A lone tryptophan, set in a helix, distinguished the binding site on the target, a DUF433 domain-containing protein from Cyanophyceae. The binder was an antibody Fv. All structures were predicted, and effects on binding were computed from them rather than measured.

Target: MCQPESSFHFPDRQAMNMTLDELRTHLLALTPAEKTEIVHLLVQSLGNSWPGIEKVSGVVGGDACLVGTRIPVWDLVQYRHLGASDAKILEAYPQLTATHLAQAWSYAEAHPEEIQRAIEQNEAA

Starting design: VH: EVQLQESGPGLVQPSQSLSITCTVSGFSRKIQWMHWVRQSPGKGLEWLGVILPGDFAAYNAAFISRLSISKDNSKSQVFFKMNSLQTNDTAIYFCVRMRLQSKIPDYWGQGTLVTVSA VL: DVLMTQTPLSLPVSLGDQASISCRSSQTLLNRDGYTNLEWYLQKPGQSPKLLIYKVSYRASGVPDRFSGSGSGTDFTLKISRVEAADLGVYYCFQLGADTSTFGGGTKLEIK

The predicted pose of the binder on its target:
Amino acid sequence: MCQPESSFHFPDRQAMNMTLDELRTHLLALTPAEKTEIVHLLVQSLGNSWPGIEKVSGVVGGDACLVGTRIPVWDLVQYRHLGASDAKILEAYPQLTATHLAQAWSYAEAHPEEIQRAIEQNEAA
Amino acid sequence: EVQLQESGPGLVQPSQSLSITCTVSGFSRKIQWMHWVRQSPGKGLEWLGVILPGDFAAYNAAFISRLSISKDNSKSQVFFKMNSLQTNDTAIYFCVRMRLQSKIPDYWGQGTLVTVSA
Amino acid sequence: DVLMTQTPLSLPVSLGDQASISCRSSQTLLNRDGYTNLEWYLQKPGQSPKLLIYKVSYRASGVPDRFSGSGSGTDFTLKISRVEAADLGVYYCFQLGADTSTFGGGTKLEIK
Repeated sequence: MCQPESSFHFPDRQAMNMTLDELRTHLLALTPAEKTEIVHLLVQSLGNSWPGIEKVSGVVGGDACLVGTRIPVWDLVQYRHLGASDAKILEAYPQLTATHLAQAWSYAEAHPEEIQRAIEQNEAA
Repeated sequence: EVQLQESGPGLVQPSQSLSITCTVSGFSRKIQWMHWVRQSPGKGLEWLGVILPGDFAAYNAAFISRLSISKDNSKSQVFFKMNSLQTNDTAIYFCVRMRLQSKIPDYWGQGTLVTVSA
Repeated sequence: DVLMTQTPLSLPVSLGDQASISCRSSQTLLNRDGYTNLEWYLQKPGQSPKLLIYKVSYRASGVPDRFSGSGSGTDFTLKISRVEAADLGVYYCFQLGADTSTFGGGTKLEIK
């Protein structure tokens, strides 16, 4: 052991110097307010790499779609806003799974303005 | 611009089938939610059914036993078929693209008059 | 299917009067996310129906502010604060659903 524990040398903030396990330890030690702030930043940083969602040029005008489909998140949101249950939506879109819907709802909750804009753009055209 | 145009037979004899084609132009995407509505002097506006972007359709319960709605995205057409017509089925039939969450008005076809007469 | 009951069937008015039209549904129109897709349409003679109000109380584009919608659950009202000649015609309430949708029976707004 090169140093006593009472004189800890904390890692630099550069990404190369910290493992995911070490980062997890620091994150779990945060206050609830600090955790909330970090969750918000991480959600914003996910962008077009959101789990189960992709934006592909030329596919539904580049709108957020479920990966491997041409089904845009905003279309599913419209159906839900009309009062459709998840079961009804899966009946109408048999290529979808419950996992697809959960991913769509998570995306829409995090991106409400994007989804509303896409709905309005589709209805205008 | 978006346009909807119904094409139907005009005159139909009782007990025969009705087929109406709605031709859709001006959309940049596949046919979305397309509704069918009719209007008669005795009942005003009646909602008949809807077809969603897939092949799924939903129908007014009073018509479900004799009505089918389908589409062909490659031709930008929606098809309405109703069996066993009677004289009280005389009406103007519309295809309609209804707005769901927008303050922009709906797109209605011109309507096609169908008269059921012996 | 949801039944929509509209009253009155005929509403004679003088120009400048306030008009009020009622619409009741056979079941709540409040859905799981707190939305209510209750709409009002006006059909003038010789024209297709035109959307006036969506989501109970939001005016469609170009609709004057003398038109207002209100209500919740199963009971909804359209009010016209000062009737003009252009407002005459048949008014329909409409519930837009995820499965089936329903028009009310209509209310003819006409001059006394």

Numbering is sequential along each chain. Binder residues are marked heavy or light; all others belong to the target.

## Candidate 1: CDR-H2, L1 and L3

Leucine in place of heavy Phe56 and light Asp99, with tyrosine in place of light Arg32, was predicted to be strongly deleterious. Originally, the phenylalanine lay against Glu91 and Ala92, the aspartate paired with Lys88, and the arginine with Asp86. Removing two salt bridges may have hurt, but no reliable pose emerged.

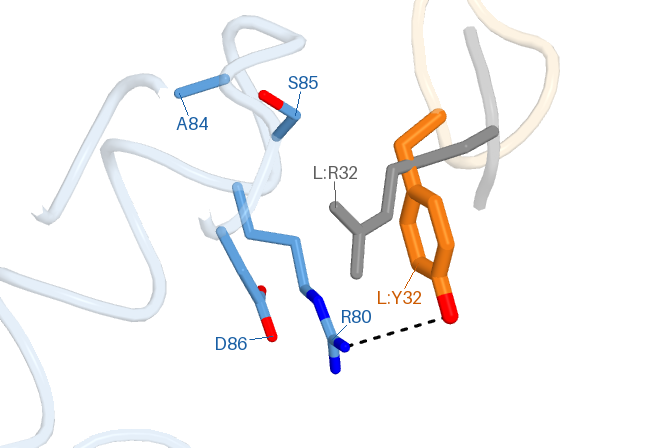
Light Arg32 (gray) to tyrosine (orange), near target Arg80 and Asp86 (blue). Throughout, dashed lines are the polar contacts of just the one model drawn; some don't hold up in repeat predictions, and the text doesn't count them.

## Candidate 2: CDR-L1

With proline in place of light Asp33 and glutamine in place of light Tyr35, computed binding went down. Proline touched His81 but could not replace the salt bridge to Arg80, and glutamine lost the tyrosine's hydrogen bond to His81.

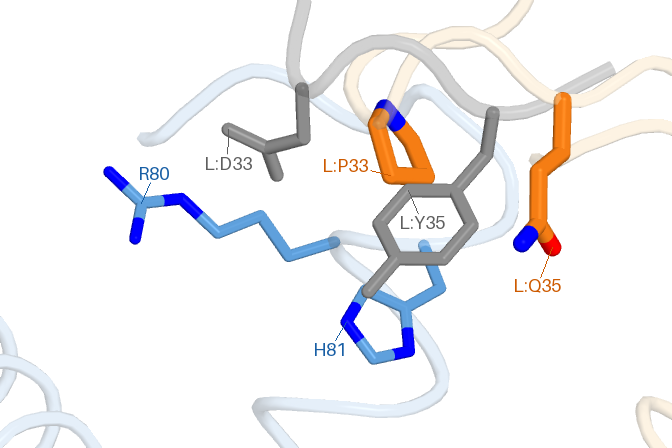
Light Asp33 to proline and Tyr35 to glutamine, near target Arg80 and His81.

## Candidate 3: CDR-H1 and L1

Leucine in place of heavy Ile31, phenylalanine in place of heavy Gln32 and glutamate in place of light Asp33 were favored by the calculation and carried forward. Leucine reached the nonpolar Val60 and Pro72, where isoleucine had made no lasting contact, a plausible source of the gain. Glutamate preserved the Arg80 salt bridge, while phenylalanine found no regular partner.

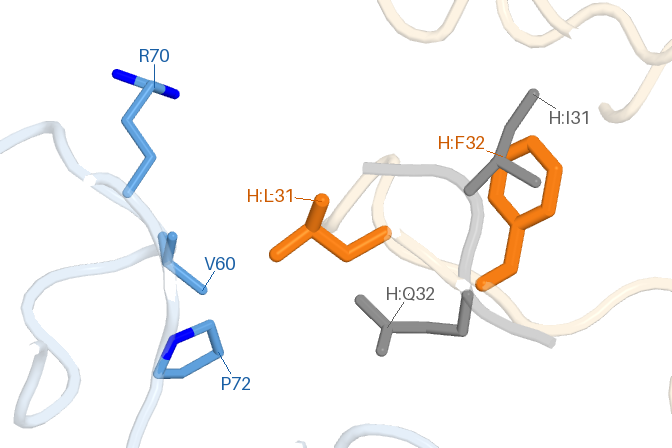
Heavy Ile31 to leucine and Gln32 to phenylalanine, near target Val60 and Pro72, with the old binder overlaid on the new pose.

## Candidate 4: CDR-H3 and L1

Glutamine in place of heavy Arg97, glutamate in place of heavy Ser102 and glycine in place of light Glu33 sharply lowered computed binding. The arginine's hydrogen bonds to the Asn122 and Glu123 backbone disappeared, as did the serine's contact with Glu123 and the Arg80 salt bridge. Glu123 may also have repelled the new acid.

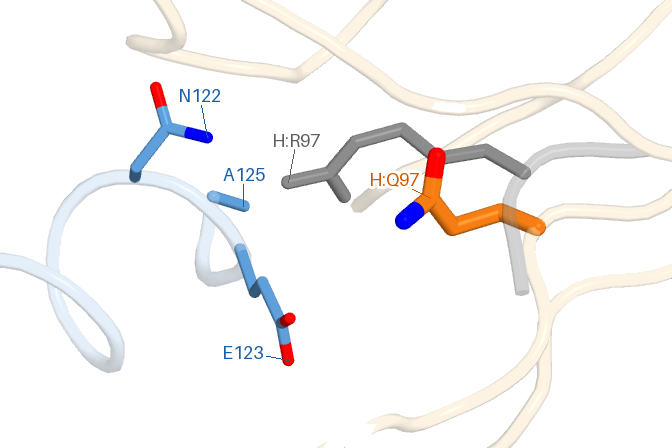
Heavy Arg97 to glutamine, near target Asn122 and Glu123.

## Candidate 5: CDR-L1

A design with tyrosine in place of light Asn31 and histidine in place of light Tyr35 was predicted to bind far worse. The small asparagine amide had hydrogen-bonded to the backbone of His81 and Leu82; the bulkier tyrosine kept only the Gly83 contact. Histidine lost the packing against His81.

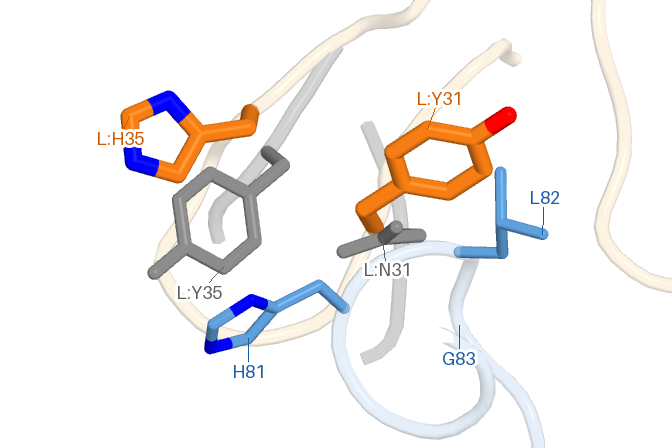
Light Asn31 to tyrosine and Tyr35 to histidine, near target His81 and Gly83.

## Candidate 6: CDR-H2 and H3

Isoleucine in place of heavy Leu52, tyrosine in place of heavy Phe56 and lysine in place of heavy Arg99 were predicted to be beneficial and were retained. Each conservative substitution preserved its packing and added something. Isoleucine reached Tyr93, tyrosine with its extra hydroxyl hydrogen-bonded to Lys88, and lysine bonded to the Glu123 backbone. Their contributions could not be separated.

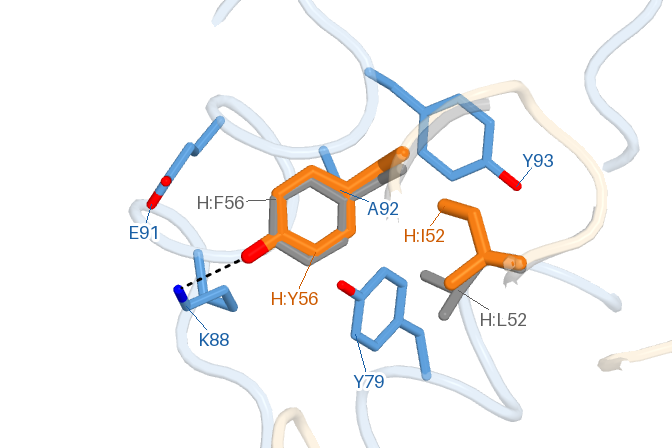
Heavy Phe56 to tyrosine and Leu52 to isoleucine, near target Lys88 and Tyr93.

## Candidate 7: CDR-H2 and L1

Asparagine in place of heavy Tyr56, histidine in place of light Arg32 and isoleucine in place of light Asn37 were expected to hurt. The shorter asparagine kept Ala92 but reached neither Lys88 nor Glu91, and histidine gave up Gly83 and Ser85. Light position 37 remained peripheral.

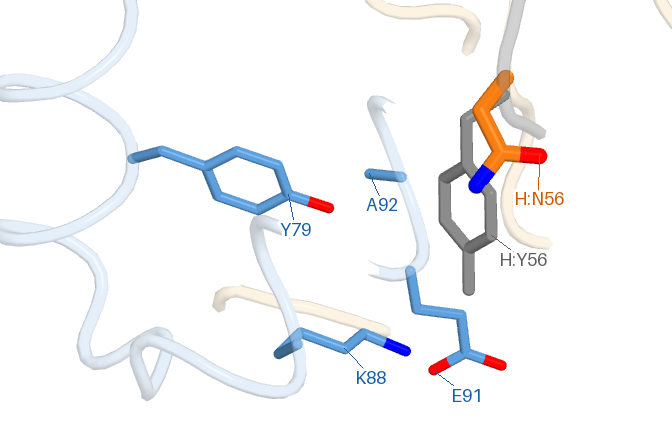
Heavy Tyr56 to asparagine, near target Lys88, Glu91 and Ala92.

## Candidate 8: CDR-H1

With threonine in place of heavy Lys30, serine in place of heavy Leu31 and tyrosine in place of heavy Trp33, computed binding fell. Threonine lost Asn122, and serine retained Trp74 but lost Pro72, suggesting that the smaller side chains covered too little surface. Tyrosine, like tryptophan, lay against Tyr79 and Leu82.

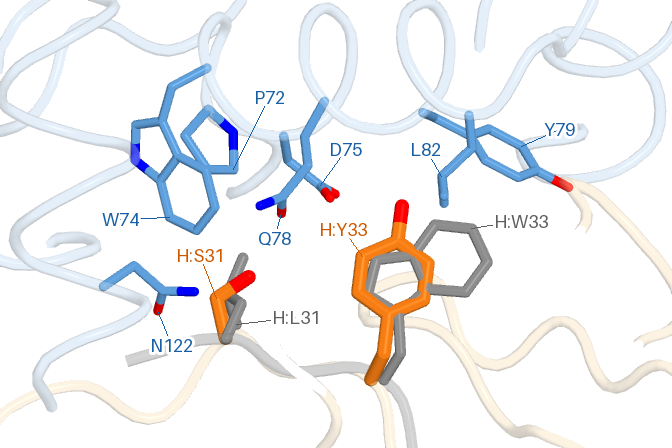
Heavy Leu31 to serine and Trp33 to tyrosine, near target Pro72, Trp74 and Tyr79.

## Candidate 9: CDR-H3 and L1

Valine in place of both heavy Ile104 and light Tyr35 was predicted to be neutral and was not adopted. The heavy contact shifted from Ala124 to Glu123, while the light valine only grazed His81. The tyrosine's packing there therefore seemed dispensable.

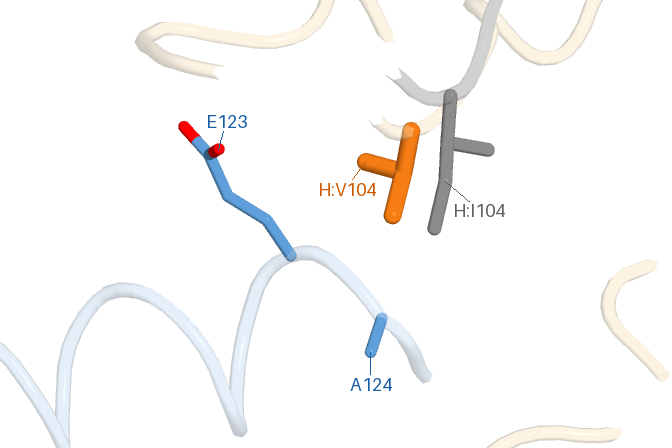
Heavy Ile104 to valine, near target Glu123 and Ala124.

## Candidate 10: CDR-H2, L1 and L3

Isoleucine in place of heavy Gly54, histidine in place of light Arg32 and lysine in place of light Asp99 were strongly disfavored by the calculation. The complex could not be modelled with confidence, leaving the cause uncertain. Reversing the charge that had paired with Lys88 was one possibility, and crowding near Tyr93 another.

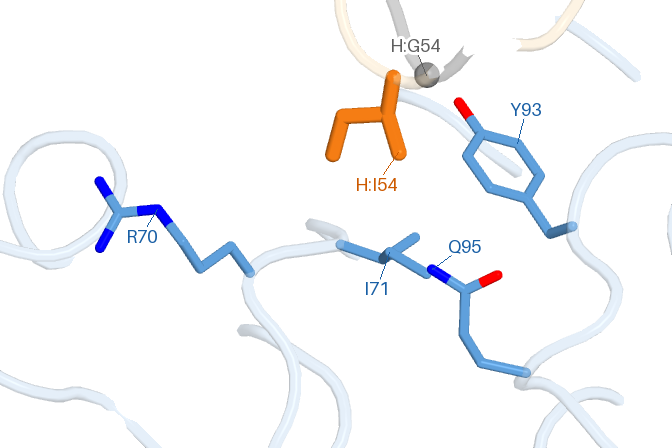
Heavy Gly54 to isoleucine, overlaid on the earlier pose near target Ile71 and Tyr93.

## Candidate 11: CDR-H3

With asparagine in place of heavy Lys99 and leucine in place of heavy Lys103, computed binding went up, making this the best design so far. Leucine settled against Gln78, His81 and Leu82, probably burying surface that the charged lysine had left unused. Asparagine lost a hydrogen bond to the Glu123 backbone, but heavy Arg97 gained a salt bridge to that residue, and heavy Leu100 reached Trp74.

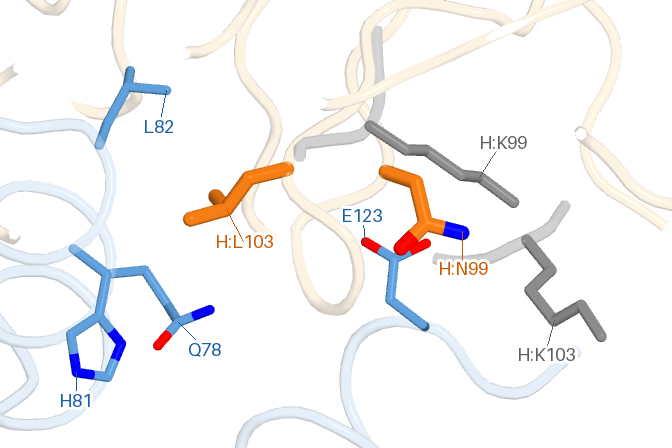
Heavy Lys103 to leucine and Lys99 to asparagine, near target His81, Leu82 and Glu123, with the old binder overlaid on the new pose.

## Candidate 12: CDR-H2

Leucine in place of heavy Ile52 and serine in place of heavy Gly54 left computed binding about level, and neither was kept. Leucine traded Tyr93 for Tyr79, while serine hydrogen-bonded to Asp75 and Tyr93. Contacts lost by heavy Leu31 and heavy Tyr56 may have offset these bonds.

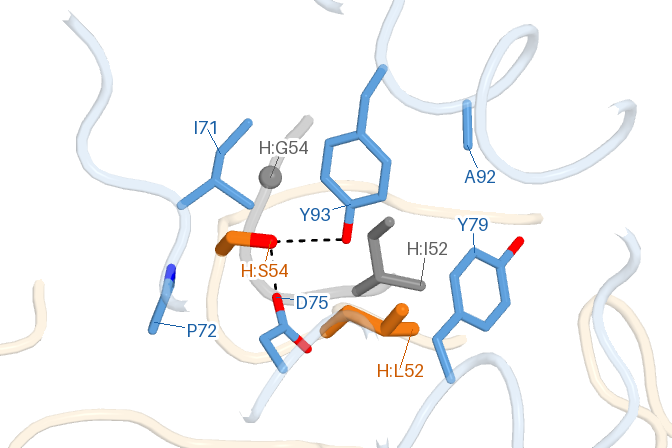
Heavy Gly54 to serine and Ile52 to leucine, near target Asp75, Tyr79 and Tyr93.

## Candidate 13: CDR-H1 and H3

Histidine in place of heavy Leu31, alanine in place of heavy Asn99 and proline in place of heavy Leu100 were expected to hurt greatly. Histidine preserved the old contacts, but alanine scarcely reached Glu123. Proline, which restricts the backbone and lacks an amide hydrogen, lost Trp74 and the main-chain bonds to Gln78 and Glu123. The heavy Arg97 salt bridge also broke.

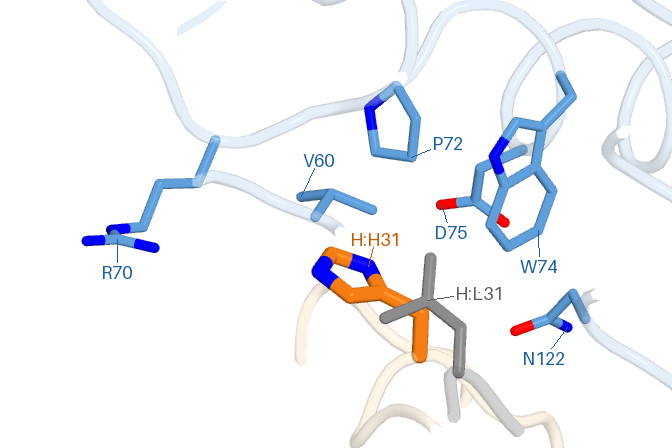
Heavy Leu31 to histidine, near target Val60, Pro72 and Trp74.

## Candidate 14: CDR-H1 and H2

With glutamate in place of heavy Lys30 and leucine in place of heavy Tyr56, the design was predicted to bind far worse. Glutamate lost Asn122 and the hydrogen bond to the Ala124 backbone. Leucine, lacking ring and hydroxyl, let go of Lys88, Glu91 and Ala92.

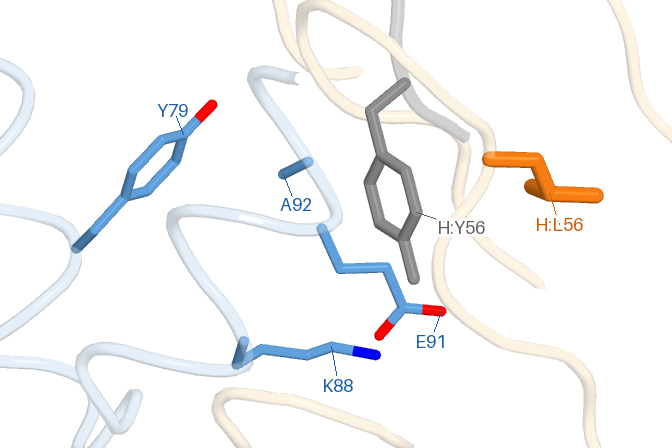
Heavy Tyr56 to leucine, near target Lys88, Glu91 and Ala92.

## Candidate 15: CDR-H3 and L1

Threonine in place of heavy Gln101, serine in place of light Arg32 and glutamine in place of light Glu33 were predicted to be deleterious. The shorter threonine merely brushed Ile119, and serine lost Gly83 and Ser85. Glutamine hardly met Arg80, perhaps for want of a negative charge.

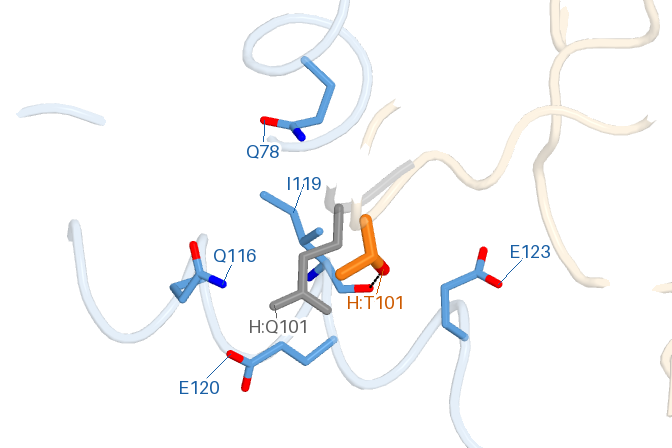
Heavy Gln101 to threonine, near target Ile119 and Glu123.

## Candidate 16: CDR-H1 and H3

Methionine in place of heavy Trp33, arginine in place of heavy Asn99 and tyrosine in place of heavy Leu100 sent computed binding steeply down. Methionine lost Tyr79 and Leu82, and tyrosine exchanged Trp74 packing for a hydrogen bond to Asp75. Arginine paired with Glu123 while heavy Arg97 ceased to. The new polar contacts apparently could not repay these losses.

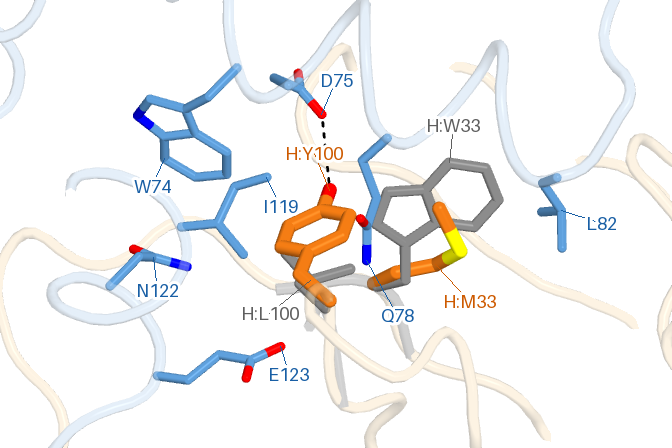
Heavy Leu100 to tyrosine and Trp33 to methionine, near target Trp74, Asp75 and Leu82.

## Candidate 17: CDR-H1 and H3

Serine in place of both heavy Lys30 and heavy Leu31, with glutamine in place of heavy Leu103, was heavily disfavored by the calculation. The serines lost Pro72, Asn122 and Ala124, keeping only Trp74. The polar glutamine no longer rested against Gln78, His81 and Leu82.

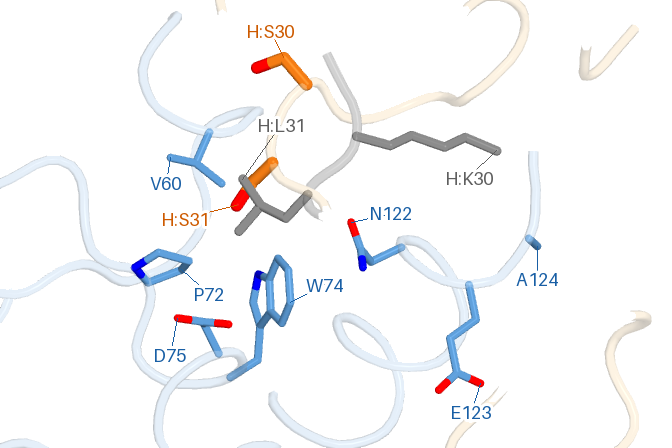
Heavy Lys30 and Leu31 to serine, near target Pro72, Trp74 and Asn122.

## What the predictions favored

Candidate 11 was the best overall and was predicted to bind far better than the start. It combined the substitutions of candidates 3, 6 and 11 in a confidently modelled interface.

Final design: VH: EVQLQESGPGLVQPSQSLSITCTVSGFSRKLFWMHWVRQSPGKGLEWLGVIIPGDYAAYNAAFISRLSISKDNSKSQVFFKMNSLQTNDTAIYFCVRMNLQSLIPDYWGQGTLVTVSA VL: DVLMTQTPLSLPVSLGDQASISCRSSQTLLNREGYTNLEWYLQKPGQSPKLLIYKVSYRASGVPDRFSGSGSGTDFTLKISRVEAADLGVYYCFQLGADTSTFGGGTKLEIK

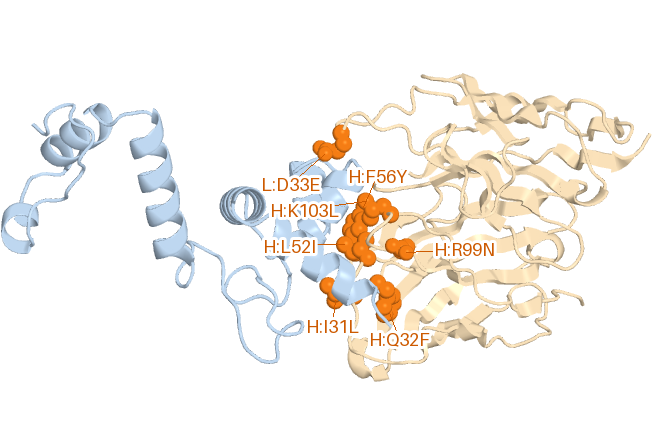
The final complex, with the target pale blue, the binder pale orange and the changed side chains as orange spheres.

Because substitutions came in groups, preferences at single positions remained inferences. The predictions favored broad nonpolar coverage: leucines at heavy 31 and 100 against Trp74, leucine at heavy 103 against His81 and Leu82, tryptophan at heavy 33 over Tyr79 and Leu82, and an aliphatic residue at heavy 52.

Around this core they favored complementary polar groups: heavy Arg97 for Glu123, heavy Lys30 for the Ala124 backbone, heavy Tyr56 and light Asp99 for Lys88, light Asn31 for the Leu82 backbone, and an acid at light 33 near Arg80. They disfavored designs that shrank the core side chains, put proline at heavy 100, removed the ring at heavy 56, replaced light Arg32 or reversed interface charges. Extra hydrogen bonds brought no predicted gain in designs that sacrificed packing on Pro72 or Trp74.